Interviewer: The target is an immunoglobulin V-set domain-containing protein from catfishes (Siluroidei): MKTLYLFTLTLSGVLTQVSDFLVKYPYNPICAVRGFSVSIPCSYYYPTSNPRIQVTQKLWCSMNSNTERCTDPPYVYNSSSITTSDFEYAGDNKSNCTLLIHNVQFSYSGEYRFRFITDKAGGRWTGVPGAILQVAGKF

The starting design is an 83-residue minibinder: MSKEEREKKQVEALKKMSEEELKKLRKKTRFVLRKIAKDLGLSAEVGDELANILAKNPKHFGKLKEMIDAGQLDQYLEDEEEQ

In silico complex, binder last:
Amino acid sequence: MKTLYLFTLTLSGVLTQVSDFLVKYPYNPICAVRGFSVSIPCSYYYPTSNPRIQVTQKLWCSMNSNTERCTDPPYVYNSSSITTSDFEYAGDNKSNCTLLIHNVQFSYSGEYRFRFITDKAGGRWTGVPGAILQVAGKF
Amino acid sequence: MSKEEREKKQVEALKKMSEEELKKLRKKTRFVLRKIAKDLGLSAEVGDELANILAKNPKHFGKLKEMIDAGQLDQYLEDEEEQ
Repeated sequence: MKTLYLFTLTLSGVLTQVSDFLVKYPYNPICAVRGFSVSIPCSYYYPTSNPRIQVTQKLWCSMNSNTERCTDPPYVYNSSSITTSDFEYAGDNKSNCTLLIHNVQFSYSGEYRFRFITDKAGGRWTGVPGAILQVAGKF
Repeated sequence: MSKEEREKKQVEALKKMSEEELKKLRKKTRFVLRKIAKDLGLSAEVGDELANILAKNPKHFGKLKEMIDAGQLDQYLEDEEEQ
């Protein structure tokens, strides 16, 4: 009796979190011309009140090189380790996760996933399936 | 996306899985629920029961699958039993 009640409470608590976290790629696939810049539009959602939680890390992965579901390195963008590269975060720390890719190359074609991490236990999410980038030549 | 649409997609994703894929998902589910139970001060047997109950409910099972796929439960999949 008590064991089943505790099961229900525990299970309900675990499952309610999935309904509050989401990543959307409103334009998919994305087509780009070699040598030009392109953006991957992206929005992300999480509970913003009660309790108030904060986004602590934002990540973009190329699934061409990332074999671990974007949960581990390597990343094309990492808010905790900013580097100079063709990949620029054009979003914010609230709801916009748009990625801007400069000087696209044929090798950049593939799937890209956004992942964000918050200060809440279990407050992390990767947008799956990702956005597909298709790079074509000029001619 | 509405809560209903998201739930429907979760259930549809389960229906498209092969028996081999379902077996793998059930193993991951048991592993995750055992770790969650331990973190809550409950026995591994409680985790096994939660996993069995969850796997019999497509709405709950589909939600957990989405959480696993999205890496929300990655801390429970990176433990010593995975290495």

Where do they meet?

Designer: Along the target's largely hydrophobic N-terminal helical stretch, including Phe7, Leu11, Leu15 and Val18, and on a strand bearing Arg124, Trp125 and Thr126. All structures and outcomes here are computed, with no measurements behind them. Each round is compared with the template, the best design so far.

Interviewer: Take Leu42Val and Gln72Phe. Binder loop residue Leu42 has no steady contact; Gln72 hydrogen-bonds to the target's Gly122 backbone and touches Arg124 and Trp125. With these differences, would binding stay the same?

Designer: No, it is predicted to increase, and both enter the template. Val42 meets target Thr3, while Phe72 lies against Gln17, Phe21 and Trp125. An aromatic ring plausibly suits those aromatic neighbours, though either replacement could be responsible.

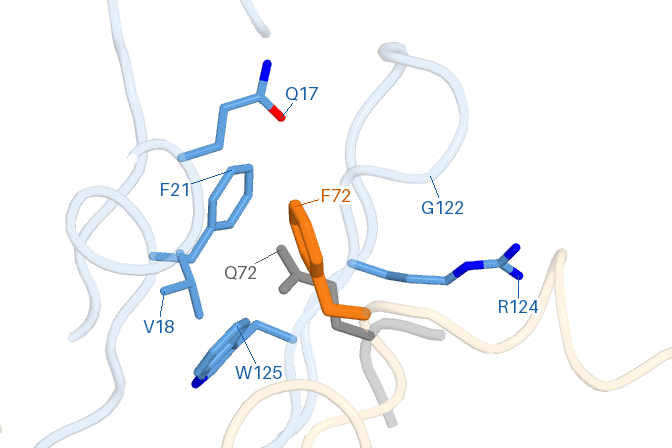
Gln72Phe near target Gln17, Phe21 and Trp125, with the old side chain gray, the new one orange and target residues blue. In every panel, a dashed line is a polar contact in that particular model; the description keeps to bonds found in a majority of the models.

Interviewer: Ala70, in the binder's fourth helix, touches target Trp125 and makes a backbone hydrogen bond with Thr126. Would binding suffer with Ala70Arg?

Designer: Yes, severely, by prediction. No reliable pose emerges. Such close backbone pairing probably leaves little room for arginine.

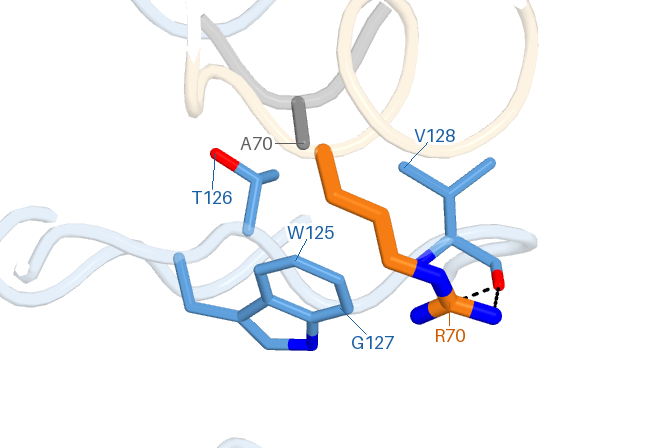
Ala70Arg beside target Trp125 and Thr126.

Interviewer: Leu40, in the second helix, rests on target Phe7 and Thr10. Does Leu40Met strengthen, weaken or preserve binding?

Designer: Preserves it, by this estimate, so the template keeps leucine. Methionine touches the same residues, suggesting that a similarly sized hydrophobic side chain suffices.

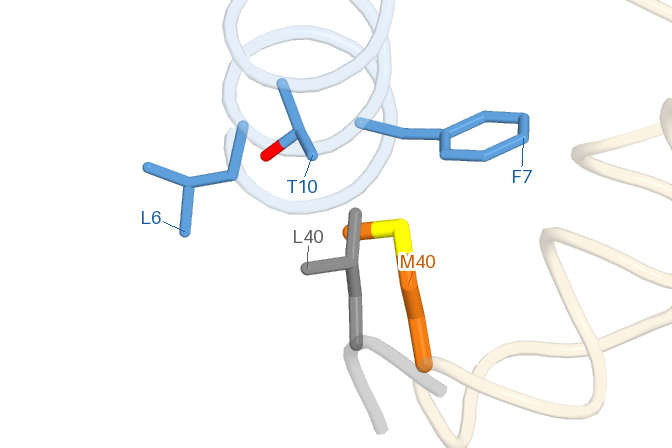
Leu40Met beside target Leu6, Phe7 and Thr10.

Interviewer: Arg6, in the first helix, hydrogen-bonds to the target's backbone at Val18, Ser19 and Phe21, and touches Leu22. Would Arg6Thr leave binding unchanged?

Designer: No, predicted binding falls sharply, with no dependable placement. Threonine is presumably too short to reach those backbone carbonyls.

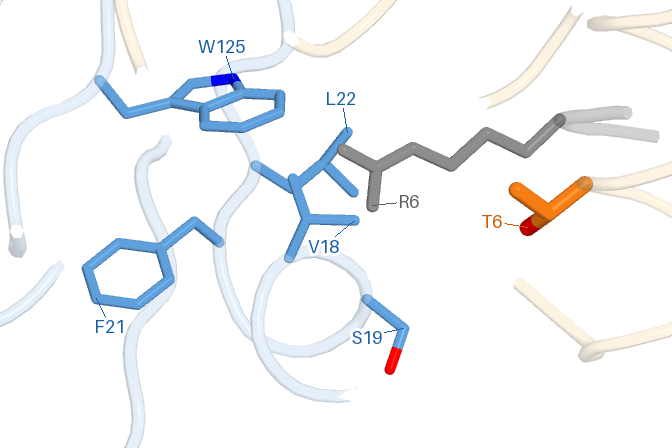
Arg6Thr near target Val18, Ser19 and Phe21.

Interviewer: Glu49, in the third helix, has no lasting contact, and Leu73, in the fifth, grazes target Val14. Would Glu49Gln with Leu73Ile hurt?

Designer: Yes, modelled binding suffers, and neither is kept. Both positions contact the target much as before. Elsewhere, binder Asp74 switches its salt bridge from target Arg69 to Arg124, and Leu40 leaves Thr10, but the cause remains unclear.

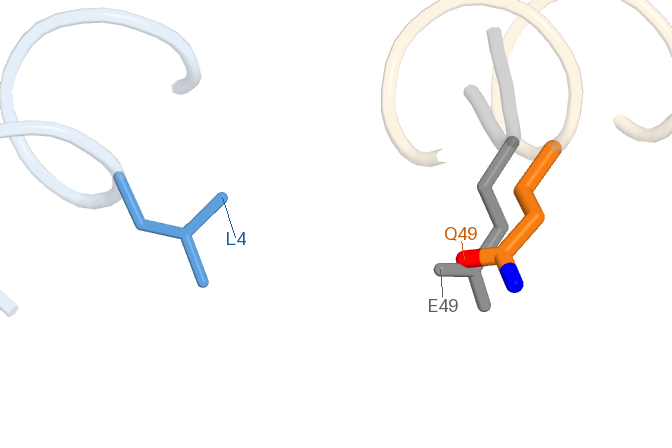
Glu49Gln near target Leu4.

Interviewer: What is your estimate for Arg6Glu, at the arginine that bonds to the target's backbone?

Designer: Much weaker predicted binding, without a convincing pose. Glutamate cannot donate hydrogen bonds to carbonyls, and its negative charge probably repels them.

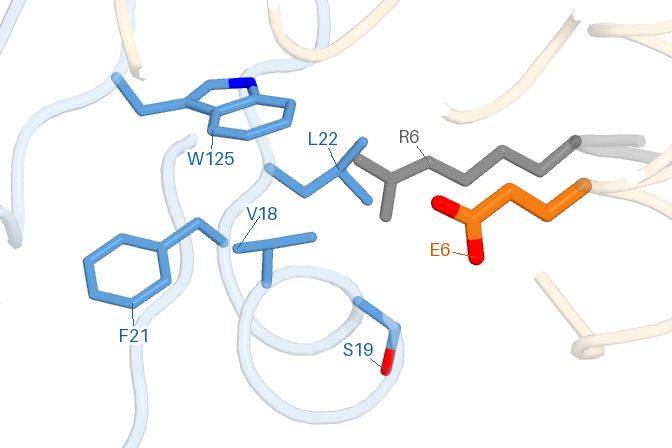
Arg6Glu near target Val18, Ser19 and Phe21.

Interviewer: Consider Glu49Asn, Ile68Phe and Asp69Asn. Glu49 is free of the target, Ile68's backbone bonds to target Arg69, and binder Asp69 touches Val128. Would binding stay level?

Designer: No, it drops steeply in the prediction, and the complex becomes uncertain. Phenylalanine might crowd the fourth helix, but the replacements cannot be judged separately.

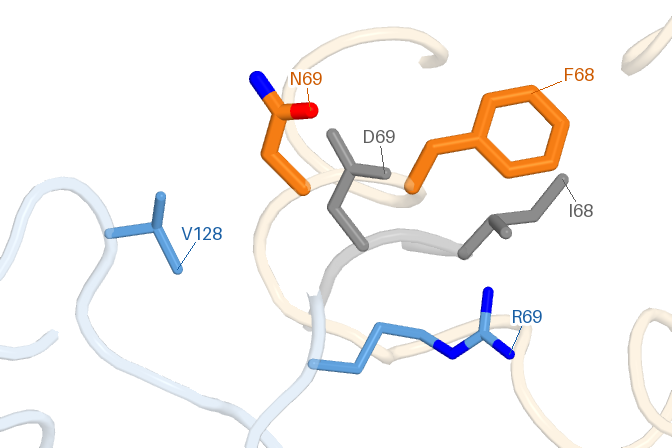
Asp69Asn and Ile68Phe near target Arg69 and Val128.

Interviewer: Glu78, in the binder's tail, makes no steady contact. Would binding suffer with Glu78Tyr?

Designer: No, it is predicted to improve greatly, and Tyr78 joins the template. It lies against target Arg69, as binder Ile68 loses its bond there. Binder Gln75 and the Gly71 backbone gain hydrogen bonds to target Arg124. A ring against arginine may anchor the tail.

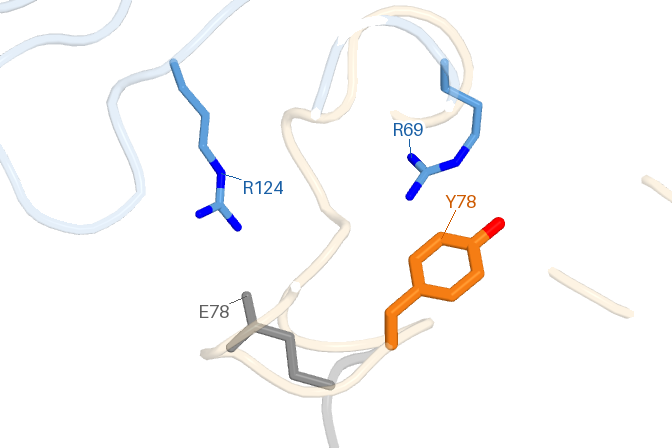
Glu78Tyr near target Arg69 and Arg124.

Interviewer: Leu73 just brushes target Val14, and tail residue Glu82 holds nothing steadily. Which way do Leu73Tyr and Glu82Tyr move binding?

Designer: Downward, by this estimate. Neither tyrosine adds contact, while binder Leu33, Asp69 and Gly71 lose target Phe7, Val128 and Arg124, respectively. The added bulk may shift the fit.

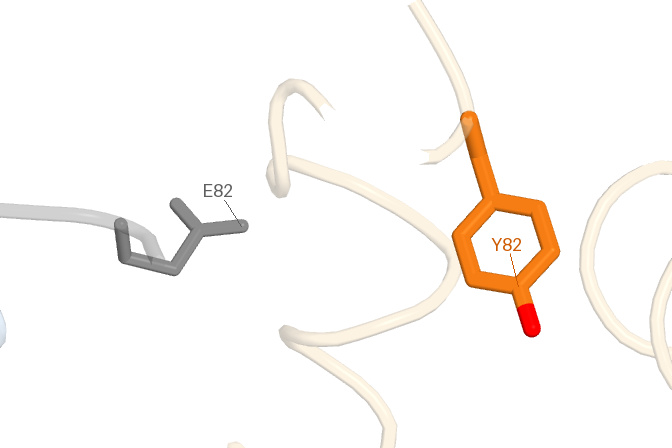
Glu82Tyr, with the old binder laid onto the new pose and no target residue close enough to draw.

Interviewer: Phe72 sits against target Gln17, Phe21 and Trp125, while Glu82 remains unengaged. Would binding be the same with Phe72Leu and Glu82His?

Designer: No, a large decrease is expected. Leu72 keeps those neighbours and His82 skims target Thr71, but binder Gln75 loses its bond to Arg124. Leucine may fill the space less well than a ring, though histidine could contribute.

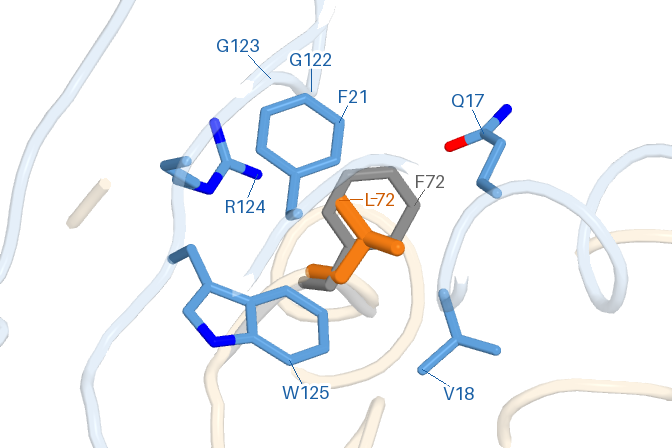
Phe72Leu among target Gln17, Phe21 and Trp125.

Interviewer: Glu66, in the fourth helix, touches target Val18 and Trp125; Tyr78 rests on Arg69; terminal Gln83 grazes Thr71. Would Glu66Tyr, Tyr78Glu and Gln83Arg cost binding?

Designer: Yes, heavily, according to the prediction, which finds no trustworthy pose. Undoing the beneficial Tyr78 probably matters, but the earlier template docked with glutamate there, so the other replacements likely contribute.

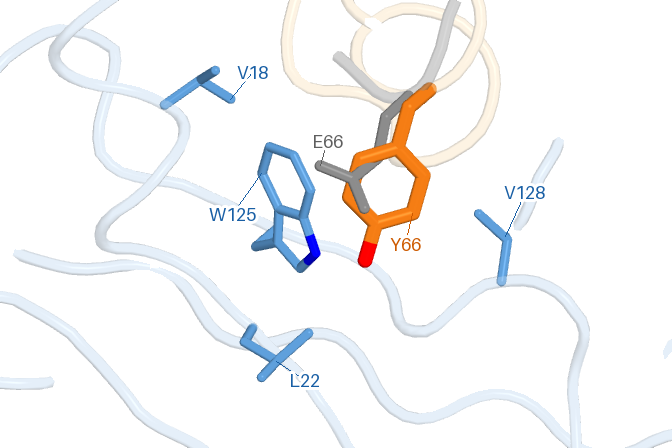
Glu66Tyr near target Val18, Leu22 and Trp125.

Interviewer: Binder Asp69 touches target Val128, and Glu82 has no regular partner. How would you rate Asp69Glu with Glu82Ser?

Designer: Weaker, by this estimate. Glu69 still touches Val128 and Ser82 stays unengaged, so the contacts offer no explanation.

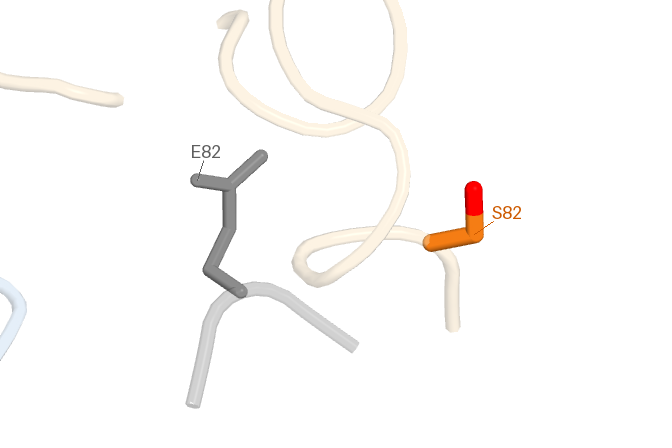
Glu82Ser, with the old binder laid onto the new pose and no target residue within drawing range.

Interviewer: Leu40 covers target Phe7 and Thr10, and Ala70 nestles against Trp125 and Thr126. Would binding hold with Leu40Asp and Ala70Glu?

Designer: No, computed binding plunges, leaving no credible arrangement. Aspartate brings charge to a hydrophobic contact, and glutamate brings bulk where arginine also fared badly. Either might be enough.

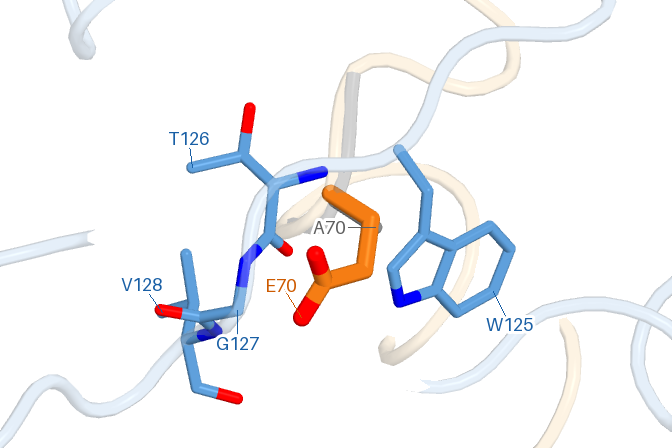
Ala70Glu near target Trp125 and Thr126, with the variant laid onto the earlier design's pose.

Interviewer: Binder Gln10 brushes target Val18, Ile36 touches Phe7, and Leu50 touches Leu4 and Phe7. Would Gln10Arg, Ile36Met and Leu50Phe harm binding?

Designer: No, predicted binding improves, and all three enter the template. Arg10 still only brushes Val18. Met36, in the second helix, reaches target Phe7, Thr10 and Leu11; Phe50, in the third, meets Phe7, Thr8 and Leu11. Fuller hydrophobic coverage probably helps, though the credit cannot be divided.

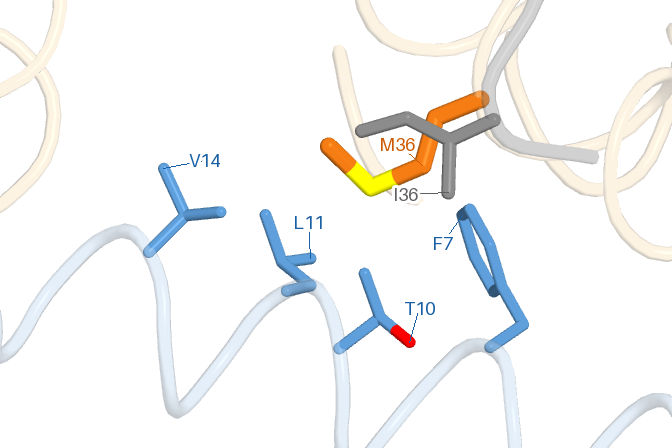
Ile36Met beside target Phe7, Thr10 and Leu11.

Interviewer: Glu66, Ala70 and Phe72 all touch target Trp125. Do Glu66Gln, Ala70Leu and Phe72His strengthen, weaken or preserve binding?

Designer: They weaken it greatly, by this estimate, and the pose is unresolved. That fits position 70 needing a small residue, although the more polar ring at 72 or the lost charge at 66 could matter.

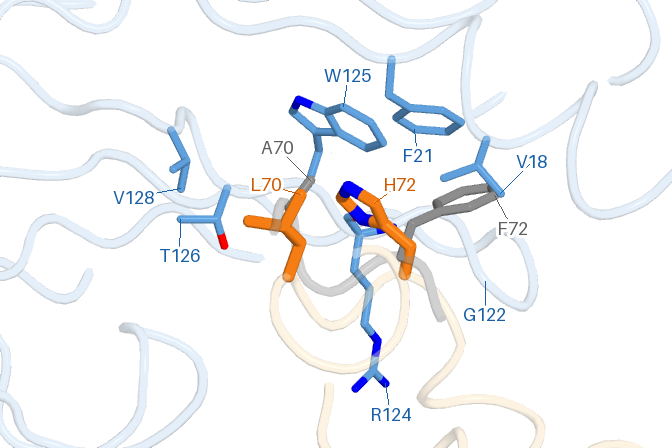
Phe72His and Ala70Leu near target Phe21, Trp125 and Thr126.

Interviewer: Met36 spans target Phe7, Thr10 and Leu11, and Lys63, in the fourth helix, lies along Leu15 and Val18. Would Met36Gly with Lys63Gln leave binding as it is?

Designer: No, the predicted decline is large. Gly36 hardly reaches Phe7. Gln63 touches Leu15 and bonds to its backbone, but loses Val18. Binder Val46 and Leu54 also lose their packing. Glycine probably leaves a cavity and loosens its helix, though glutamine may share the blame.

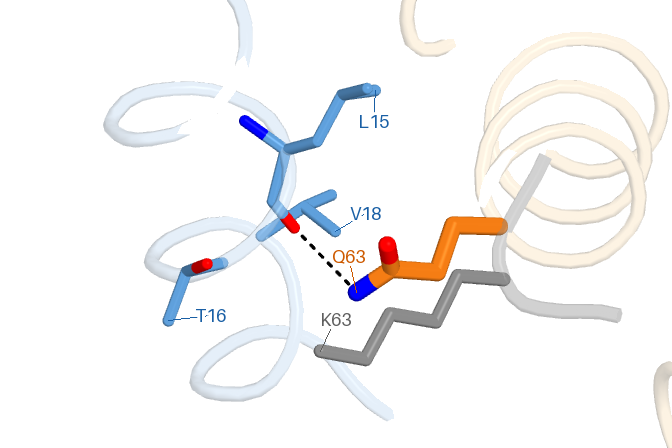
Lys63Gln beside target Leu15 and Val18.

Interviewer: Arg6 bonds to the target's Val18 and Phe21 backbone, and Leu33, in the second helix, touches Leu11. Would Arg6Lys and Leu33Ile set binding back?

Designer: Yes, modelled binding suffers. Lys6 bonds only to the target's Ser19 backbone, and Ile33 shifts to Phe7. Charge alone seems not to replace arginine's broad hydrogen-bonding group, although isoleucine's effect is not isolated.

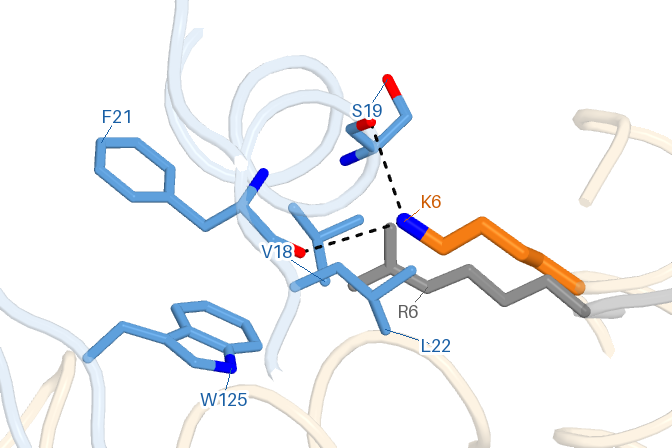
Arg6Lys near target Val18, Ser19 and Phe21.

Interviewer: Lys63 and its neighbour Leu64 both touch target Leu15. What is your estimate for Lys63Trp with Leu64Asn?

Designer: Far weaker, by prediction. Trp63 keeps target Leu15 and Val18, but Asn64 loses contact, and binder Met67 leaves Trp125. Polar asparagine may suit this hydrophobic surface poorly, or tryptophan may wedge the helices apart.

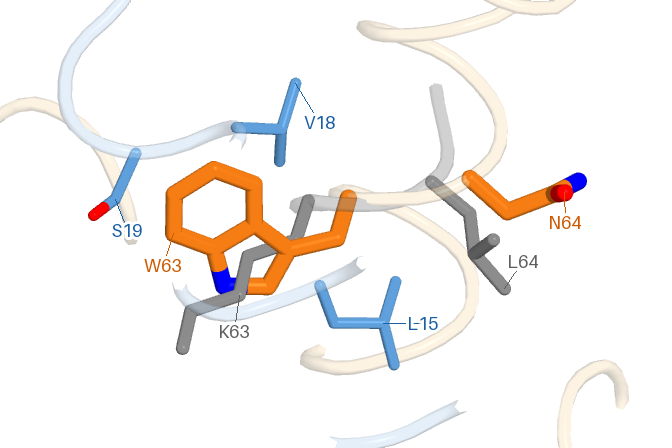
Lys63Trp and Leu64Asn near target Leu15, Val18 and Ser19.

Interviewer: Which design comes out best overall?

Designer: The template carrying Gln10Arg, Ile36Met, Leu42Val, Leu50Phe, Gln72Phe and Glu78Tyr, predicted to bind far better than the start: MSKEEREKKRVEALKKMSEEELKKLRKKTRFVLRKMAKDLGVSAEVGDEFANILAKNPKHFGKLKEMIDAGFLDQYLYDEEEQ

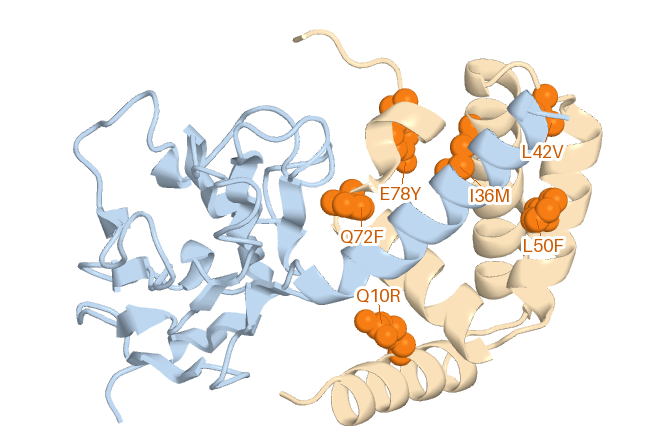
The final complex, target pale blue and binder pale orange, with side chains that differ from the start as orange spheres.

Interviewer: What does this target want from a binder?

Designer: The predictions favor hydrophobic coverage of its N-terminal stretch: binder Met36, Leu40 and Phe50 around target Phe7 and Leu11, and Leu64, Met67 and Lys63's long side chain along Leu15. They favor arginine at binder position 6 for the target's backbone, small alanine at 70 against Trp125 and Thr126, phenylalanine at 72 beside Phe21 and Trp125, and tyrosine at 78 on Arg69.

The clearest things to avoid are threonine or glutamate at 6 and arginine at 70. Combined replacements also argue against other large residues at 70, and against glycine, charge or polarity at 36, 40 and 64, respectively.